Interviewer: The target is the J domain of the co-chaperone HscB homolog from Burkholderia mallei: SHFDLFHLPARFALDEPTLDAAYRAVQSQVHPDRFAAAGDAQKRIAMQWATRANEAYQTLRDPLKRATYLLHL

The starting binder is an antibody Fv, with heavy chain (HC) and light chain (LC) variable domains: VH: QVQLVQSGAEVKKPGASVKVSCKAFGYSIKDDYIHWVRQAPGQGLEWVGWILAGAGYANYAQKFQGRVTMTRDTSISTAYMELSRLRSDDTAVYYCARLNILLFGLDIWGQGTMVTVSS VL: DIQMTQSPSSVSASVGDRVTIACRASESIDDSLNWYQQRPGKAPQLLIYAASNLASGVPSRFSGSGSGTDFTLTINSLQPEDFATYYCQQSDTTRWTFGGGTKLEIK

Here is the predicted structure of the unmutated complex.
Amino acid sequence: SHFDLFHLPARFALDEPTLDAAYRAVQSQVHPDRFAAAGDAQKRIAMQWATRANEAYQTLRDPLKRATYLLHL
Amino acid sequence: QVQLVQSGAEVKKPGASVKVSCKAFGYSIKDDYIHWVRQAPGQGLEWVGWILAGAGYANYAQKFQGRVTMTRDTSISTAYMELSRLRSDDTAVYYCARLNILLFGLDIWGQGTMVTVSS
Amino acid sequence: DIQMTQSPSSVSASVGDRVTIACRASESIDDSLNWYQQRPGKAPQLLIYAASNLASGVPSRFSGSGSGTDFTLTINSLQPEDFATYYCQQSDTTRWTFGGGTKLEIK
Repeated sequence: SHFDLFHLPARFALDEPTLDAAYRAVQSQVHPDRFAAAGDAQKRIAMQWATRANEAYQTLRDPLKRATYLLHL
Repeated sequence: QVQLVQSGAEVKKPGASVKVSCKAFGYSIKDDYIHWVRQAPGQGLEWVGWILAGAGYANYAQKFQGRVTMTRDTSISTAYMELSRLRSDDTAVYYCARLNILLFGLDIWGQGTMVTVSS
Repeated sequence: DIQMTQSPSSVSASVGDRVTIACRASESIDDSLNWYQQRPGKAPQLLIYAASNLASGVPSRFSGSGSGTDFTLTINSLQPEDFATYYCQQSDTTRWTFGGGTKLEIK
């Protein structure tokens, strides 16, 4: 789930600074600059992870989207 | 080269507290999850908890809830684990380790810190 | 919390042997299972992640399989450097747990 990606419990109550820090942790590890010397396949995997992380973050940072996401889990 | 270097061995009496440090070299922990895992002599690995350094948010194993506190000082790239009300069965090597988010596993470990609790 | 049970607790084998180590979770963890290798006197090292994927630099003689509750680690041609203790660990929940370990001894 989006919560699992960030190591957060799947619940509506969410500390936004904590979510922001979790998002930065993911982005810091998958950022394209860390793969500058890597092959094309590794860069594509990192970009896929970055896309997943951004989608999860945008869903969870918005209370309405978060509540809707939790309803359909 | 990325590495985690832990503080030196500690000898404590029952009832005391210990604070172990874990300093990162070659990168900053400010946006990392740092896990703590202990190993009693001759025993297996036991997960203690993790801290998300950017937020100071921590999650602990149920066994340690109320006795362990994990903190950090991102300005010196250092994580800390403090364990209070020590007893003899807390004698163990305490490891810090970095979460590799892509693997969802602990890929970089500190050298370990021996904590001995004896009367 | 999820309990992780490893078997056997120890195994003796010869160089060149095929060794299989089992790990069972008390409830389904899908593929959220890691294996670690710990050589004597050293910190553990990540060996396998997500049940079956080799960590960087891990020789192809190591493999992992399973999902749900039952998992195995296999070494397909035991080498002297494989003398170590192996731990499984679940990452399915926010509170992680390790198996009790399997000590691999070279005959």

Where do they meet?

Designer: Mostly along the target's helices, plus a loop around its H7. With each chain numbered sequentially, not by an antibody scheme, CDR-H1 lies against target F6, H7, R24 and A25, and CDR-H2 against target H7, T18, A21 and A22. CDR-H3 reaches target H7, A25, V26, Q29, V30 and W49, while LC W96 also meets target H7. All structures and changes in binding described here come from computation, and none from measurement.

Interviewer: What does HC L102M do?

Designer: The leucine, in CDR-H3, rests against target V30 and W49. Its replacement is predicted to stabilize the complex, so this variant becomes the current lead. Methionine keeps those neighbors and adds target F35, I45 and A46, while HC I101 gains contact with target W49. The longer, flexible side chain probably reaches further into this hydrophobic patch than branched leucine can.

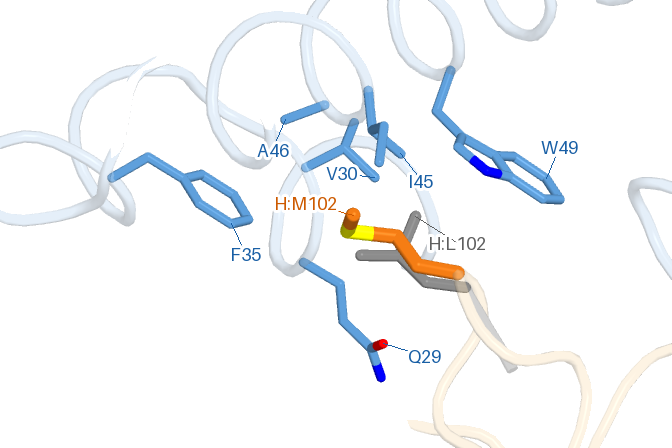
HC L102M is shown near target V30, F35, I45, A46 and W49, with the old side chain gray, the new one orange and target residues blue. Here and below, any dashes link polar atoms that lie close in one sampled model; the text counts only contacts that most of the models share.

Interviewer: And HC D31T, in CDR-H1?

Designer: In the current lead, the aspartate touches target S28 and forms a salt bridge with target R24. Threonine is predicted to destabilize the complex, so aspartate stays. Only the contact with target S28 survives, and the likely cost is the loss of a negative charge beside the arginine.

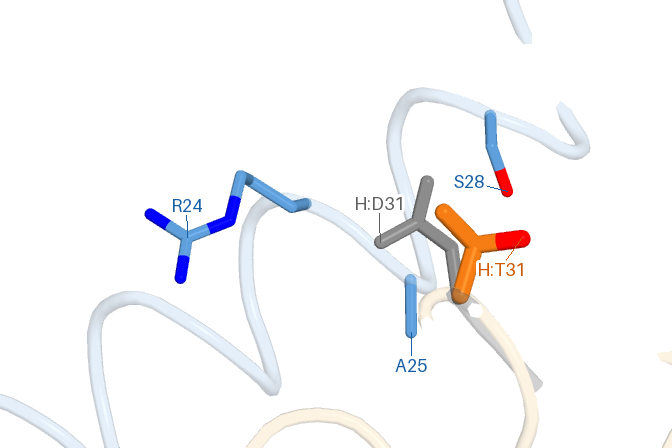
HC D31T is shown with target R24, A25 and S28.

Interviewer: How does HC L52V/G54D fare?

Designer: Both sit in CDR-H2, where HC L52 lies against target A21 and A22, and HC G54 grazes target A21 and R24. The pair is predicted to destabilize the complex severely and is dropped. No reliable binding arrangement emerges, so there are no new contacts to read. Valine may fall short of the alanines, or aspartate may crowd a spot suited to glycine, but their effects cannot be separated.

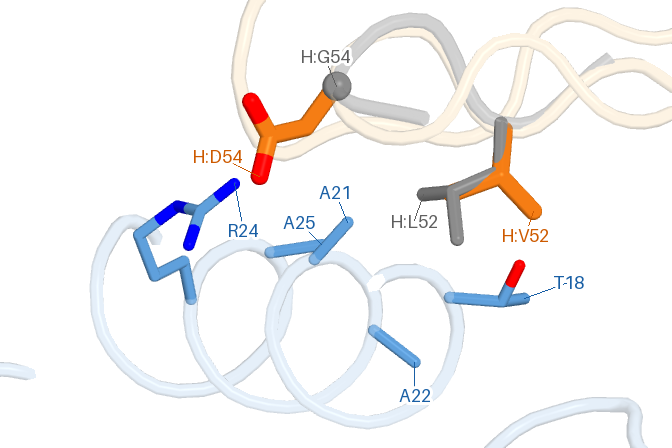
HC L52V/G54D is overlaid on the earlier design's pose, beside target A21, A22 and R24.

Interviewer: What about HC Y33N?

Designer: This CDR-H1 tyrosine hydrogen-bonds to the backbone of target F6 and lies against target H7 and A25. The prediction is that asparagine greatly destabilizes the complex, and the current lead stands. The variant cannot be placed on the target with confidence. Asparagine can form hydrogen bonds, but is probably too short to reach that backbone or fill the ring's space.

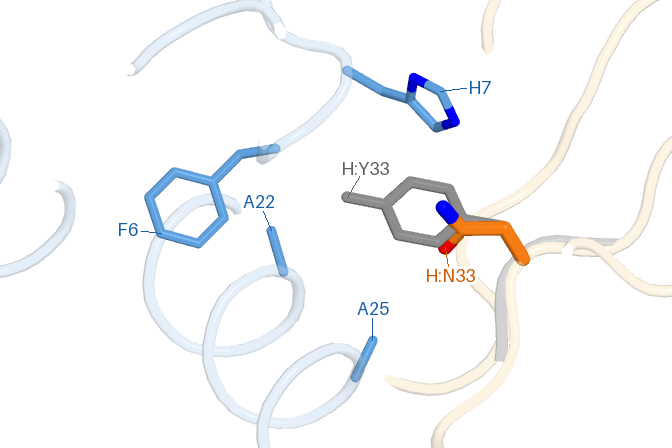
HC Y33N is superimposed on the earlier pose, with target F6, H7, A22 and A25.

Interviewer: What happens with HC W50N?

Designer: The tryptophan, in CDR-H2, leans on target H7. Predicted stability is essentially unchanged, and the current lead keeps tryptophan. Asparagine hydrogen-bonds to target H7, HC N59 bonds to that residue's backbone, and HC Y57 gains target L8. Meanwhile HC F104 trades target H7 for W49, and HC D31 loses its contact and salt bridge with target R24. The gains and losses plausibly cancel.

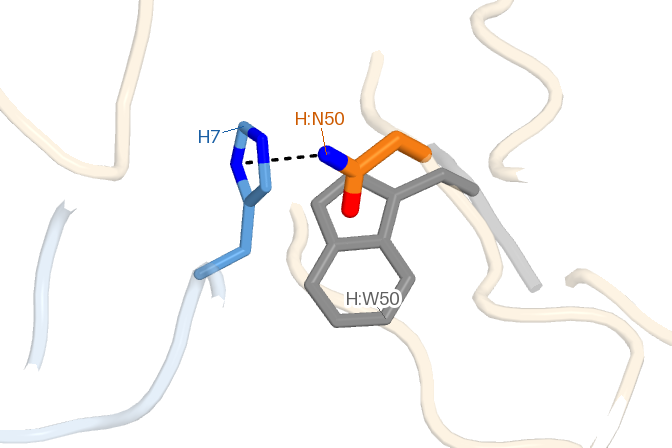
HC W50N is shown beside target H7.

Interviewer: And HC F104Q, in CDR-H3?

Designer: The phenylalanine also sits against target H7. Glutamine is predicted to stabilize the complex by a wide margin, and joins HC L102M in the current lead. It makes a hydrogen bond to target H7 in place of the ring contact. Histidine's ring nitrogens can donate or accept hydrogen bonds, so an amide likely suits it better here than a nonpolar ring does.

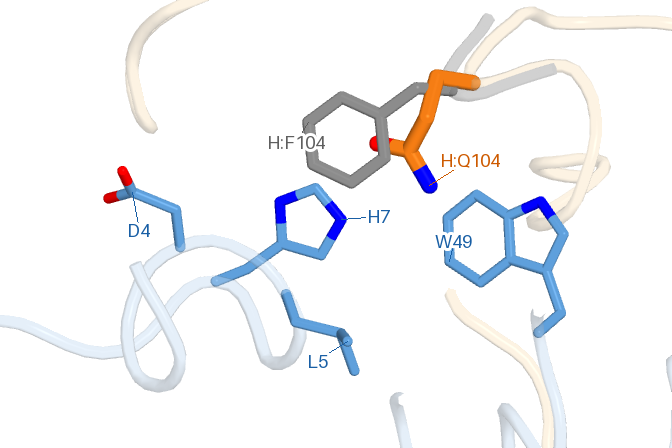
HC F104Q appears with target D4, L5, H7 and W49.

Interviewer: What does HC I101T change?

Designer: This CDR-H3 isoleucine nestles among target A25, V26, Q29 and W49, and its backbone hydrogen-bonds to target Q29. The replacement is predicted to destabilize the complex strongly, so it is not kept. Threonine retains target V26 and Q29, including the backbone bond, and adds a hydrogen bond to that glutamine. However, it loses target A25 and W49, and HC M102 loses target I45. The new bond apparently cannot repay the lost hydrophobic packing.

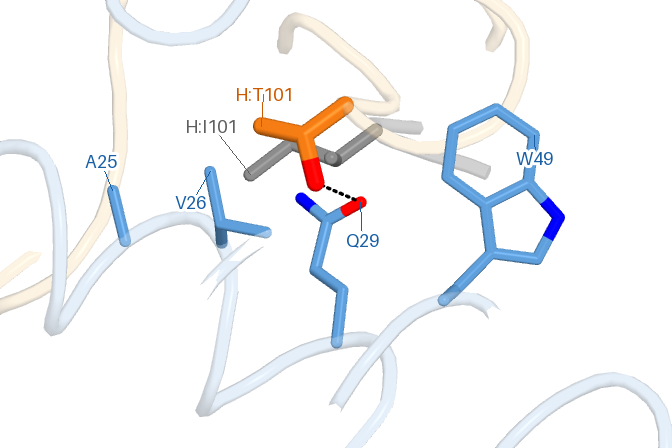
HC I101T is shown among target A25, V26, Q29 and W49.

Interviewer: How about HC Y57L?

Designer: In the current lead, this CDR-H2 tyrosine touches target L8 and T18. Leucine is predicted to destabilize the complex sharply, and the variant is set aside. It reaches only target T18. A flat ring may cover this surface between loop and helix better than a shorter, branched side chain.

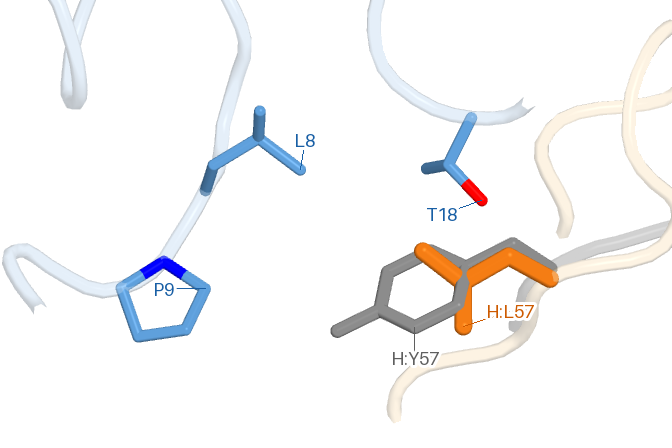
HC Y57L is drawn with target L8, P9 and T18.

Interviewer: What is the result for HC Y33F?

Designer: The tyrosine still bonds to the backbone of target F6 and contacts target H7 and A25. Removing its hydroxyl is predicted to destabilize the complex greatly, so tyrosine remains. Phenylalanine touches target H7, A22 and A25, but the hydrogen bond is gone. HC I101 also loses target A25, and HC M102 loses target A46. This suggests that the hydroxyl is an anchor that also helps seat CDR-H3.

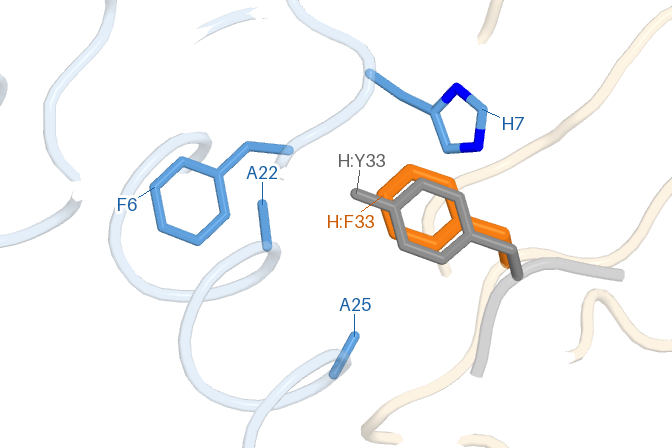
HC Y33F is shown with target F6, H7, A22 and A25.

Interviewer: And a replacement in each chain, HC Y57H/LC T94R?

Designer: HC Y57 spans target L8 and T18, while LC T94, in CDR-L3, touches target H7. Together the replacements are predicted to stabilize the complex, and both enter the current lead. LC R94 hydrogen-bonds to the backbone of target H7 and lies against target P9. HC H57 keeps only target T18, and HC L99 loses target H7. Histidine thus gives up target L8 just as leucine did. Arginine's reach into the loop may compensate, or histidine's flat ring may be the better substitute, but neither replacement can be credited alone.

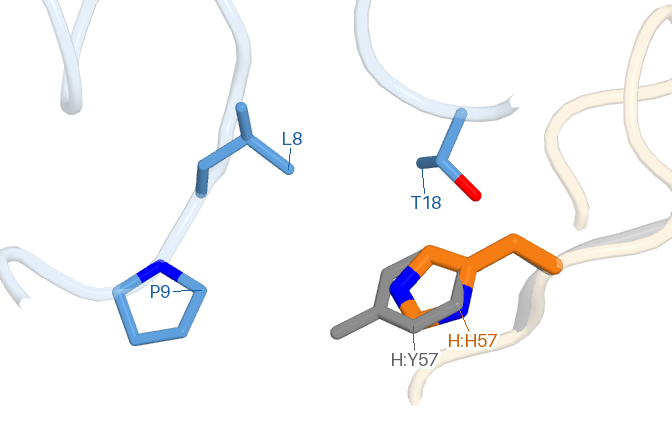
HC Y57H is shown near target L8, P9 and T18.

Interviewer: What does HC Y33H do?

Designer: It replaces the tyrosine that links to the backbone of target F6 and rests on target H7 and A25. This is predicted to destabilize the complex, leaving the current lead as it is. Histidine contacts only target H7. Although aromatic and polar, it probably lacks the length to make tyrosine's hydrogen bond.

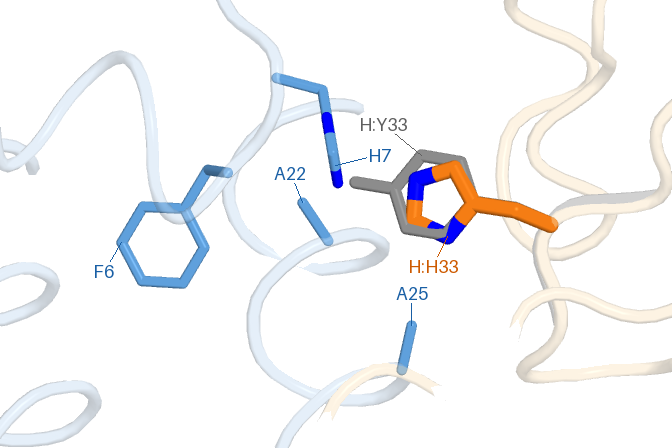
HC Y33H appears beside target F6, H7, A22 and A25.

Interviewer: What about HC Y33S/N100V?

Designer: HC Y33 has those same partners, target F6, H7 and A25, while HC N100 in CDR-H3 just brushes target Q29. The combination is predicted to destabilize the complex heavily and is not carried forward. Its position on the target is too uncertain to describe. Losing the tyrosine's ring and reach is a plausible cause, given the other variants there, though the valine may contribute.

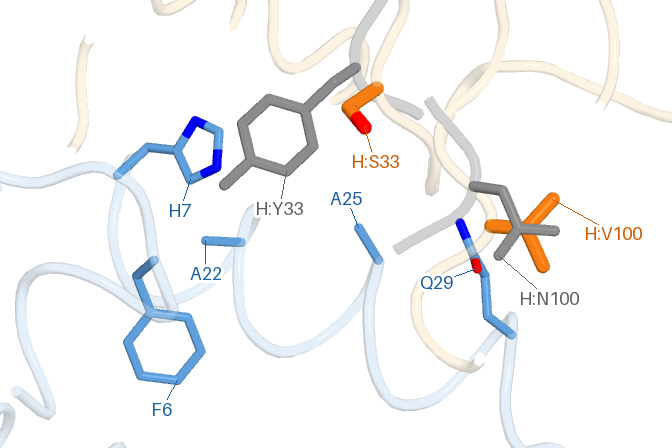
HC Y33S/N100V is overlaid on the earlier pose, with target F6, H7, A25 and Q29.

Interviewer: And HC Y33D?

Designer: Again the starting point is tyrosine, bonded to the backbone of target F6 and touching target H7 and A25. Aspartate is predicted to destabilize the complex severely, so the current lead holds. No dependable model of the bound variant results. A short side chain would probably miss the backbone, and burying a charge could add to the cost.

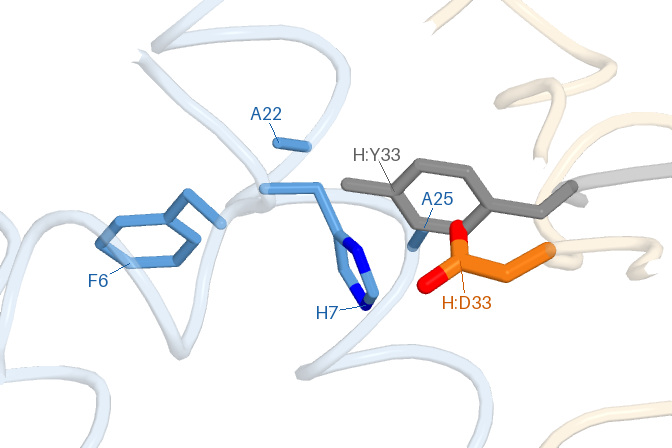
HC Y33D is superimposed on the earlier pose, near target F6, H7, A22 and A25.

Interviewer: How does HC W50Y/M102V compare?

Designer: HC W50 lies against target H7, and HC M102 against target V30, F35, I45, A46 and W49. This pair is predicted to destabilize the complex, and neither replacement is kept. HC Y50 only skims target H7, and HC V102 retains just target W49. HC Y33 gains a hydrogen bond to target H7, while LC R94 exchanges its bond to that residue's backbone for contact with target H7 and L8. Withdrawal from the hydrophobic patch is a likely cause, although the valine's effect is not isolated.

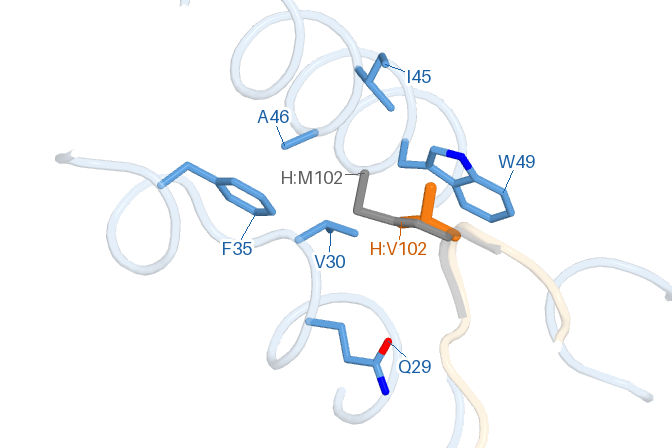
HC M102V is shown with target V30, F35, I45, A46 and W49.

Interviewer: What happens with HC D32N/L52I?

Designer: HC D32, in CDR-H1, makes glancing contact with target Q29, and HC L52 covers target A21 and A22. The variant is predicted to destabilize the complex greatly and is dropped. It has no trustworthy bound structure, so contacts cannot explain the result. Isoleucine, like valine, branches close to the backbone and may fit poorly at HC 52, but each comes with another replacement that could be responsible.

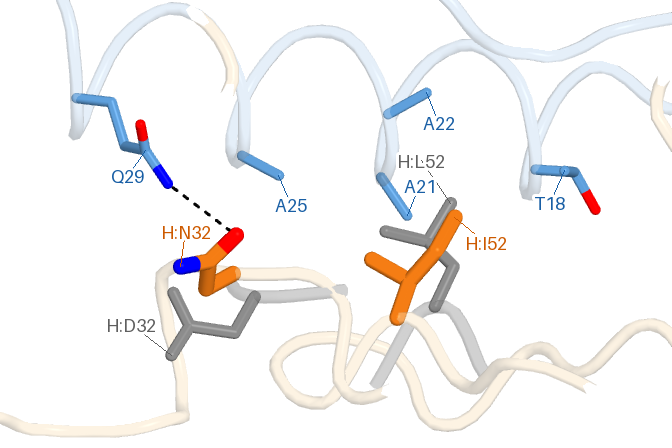
HC D32N/L52I is overlaid on the earlier pose, with target A21, A22 and Q29.

Interviewer: Which design ranks highest overall?

Designer: The one carrying HC Y57H/L102M/F104Q and LC T94R. Its modelled interface is confident, and its complex is predicted to be far more stable than the starting one.

Its sequence is: VH: QVQLVQSGAEVKKPGASVKVSCKAFGYSIKDDYIHWVRQAPGQGLEWVGWILAGAGHANYAQKFQGRVTMTRDTSISTAYMELSRLRSDDTAVYYCARLNIMLQGLDIWGQGTMVTVSS VL: DIQMTQSPSSVSASVGDRVTIACRASESIDDSLNWYQQRPGKAPQLLIYAASNLASGVPSRFSGSGSGTDFTLTINSLQPEDFATYYCQQSDTRRWTFGGGTKLEIK

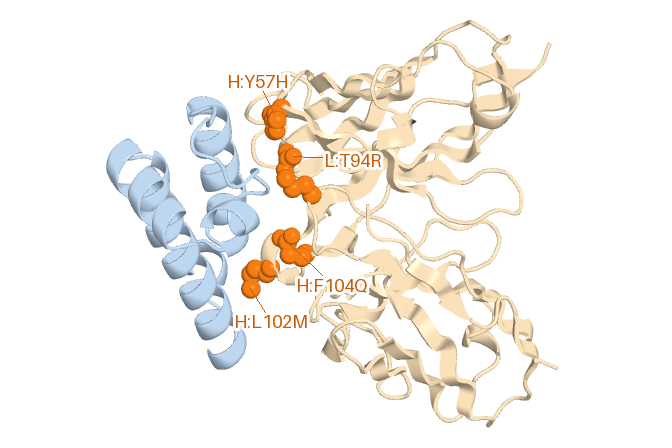
The whole final complex shows the target in pale blue and the binder in pale orange, with side chains that differ from the start as orange spheres.

Interviewer: What does this target want from a binder?

Designer: The predictions favor hydrophobic side chains with enough reach on the helical surface: methionine at HC 102 for target V30, F35, I45, A46 and W49, and isoleucine at HC 101 for target A25, V26 and W49, with the CDR-H3 backbone bonding to target Q29. Around target H7 they favor well-placed hydrogen bonds, especially from tyrosine at HC 33 to the backbone of target F6, and from glutamine at HC 104 to the histidine itself. Aspartate at HC 31 suits target R24.

Arginine at LC 94 and histidine at HC 57 are supported only as a pair, and the case for leucine at HC 52 also rests on combined replacements. HC 50 accepts either tryptophan or asparagine in the setting where they are compared. The predictions argue against replacing HC Y33, even with another aromatic residue, putting leucine at HC 57, removing the charge at HC 31, or shrinking the hydrophobic side chains at HC 101 and probably HC 102.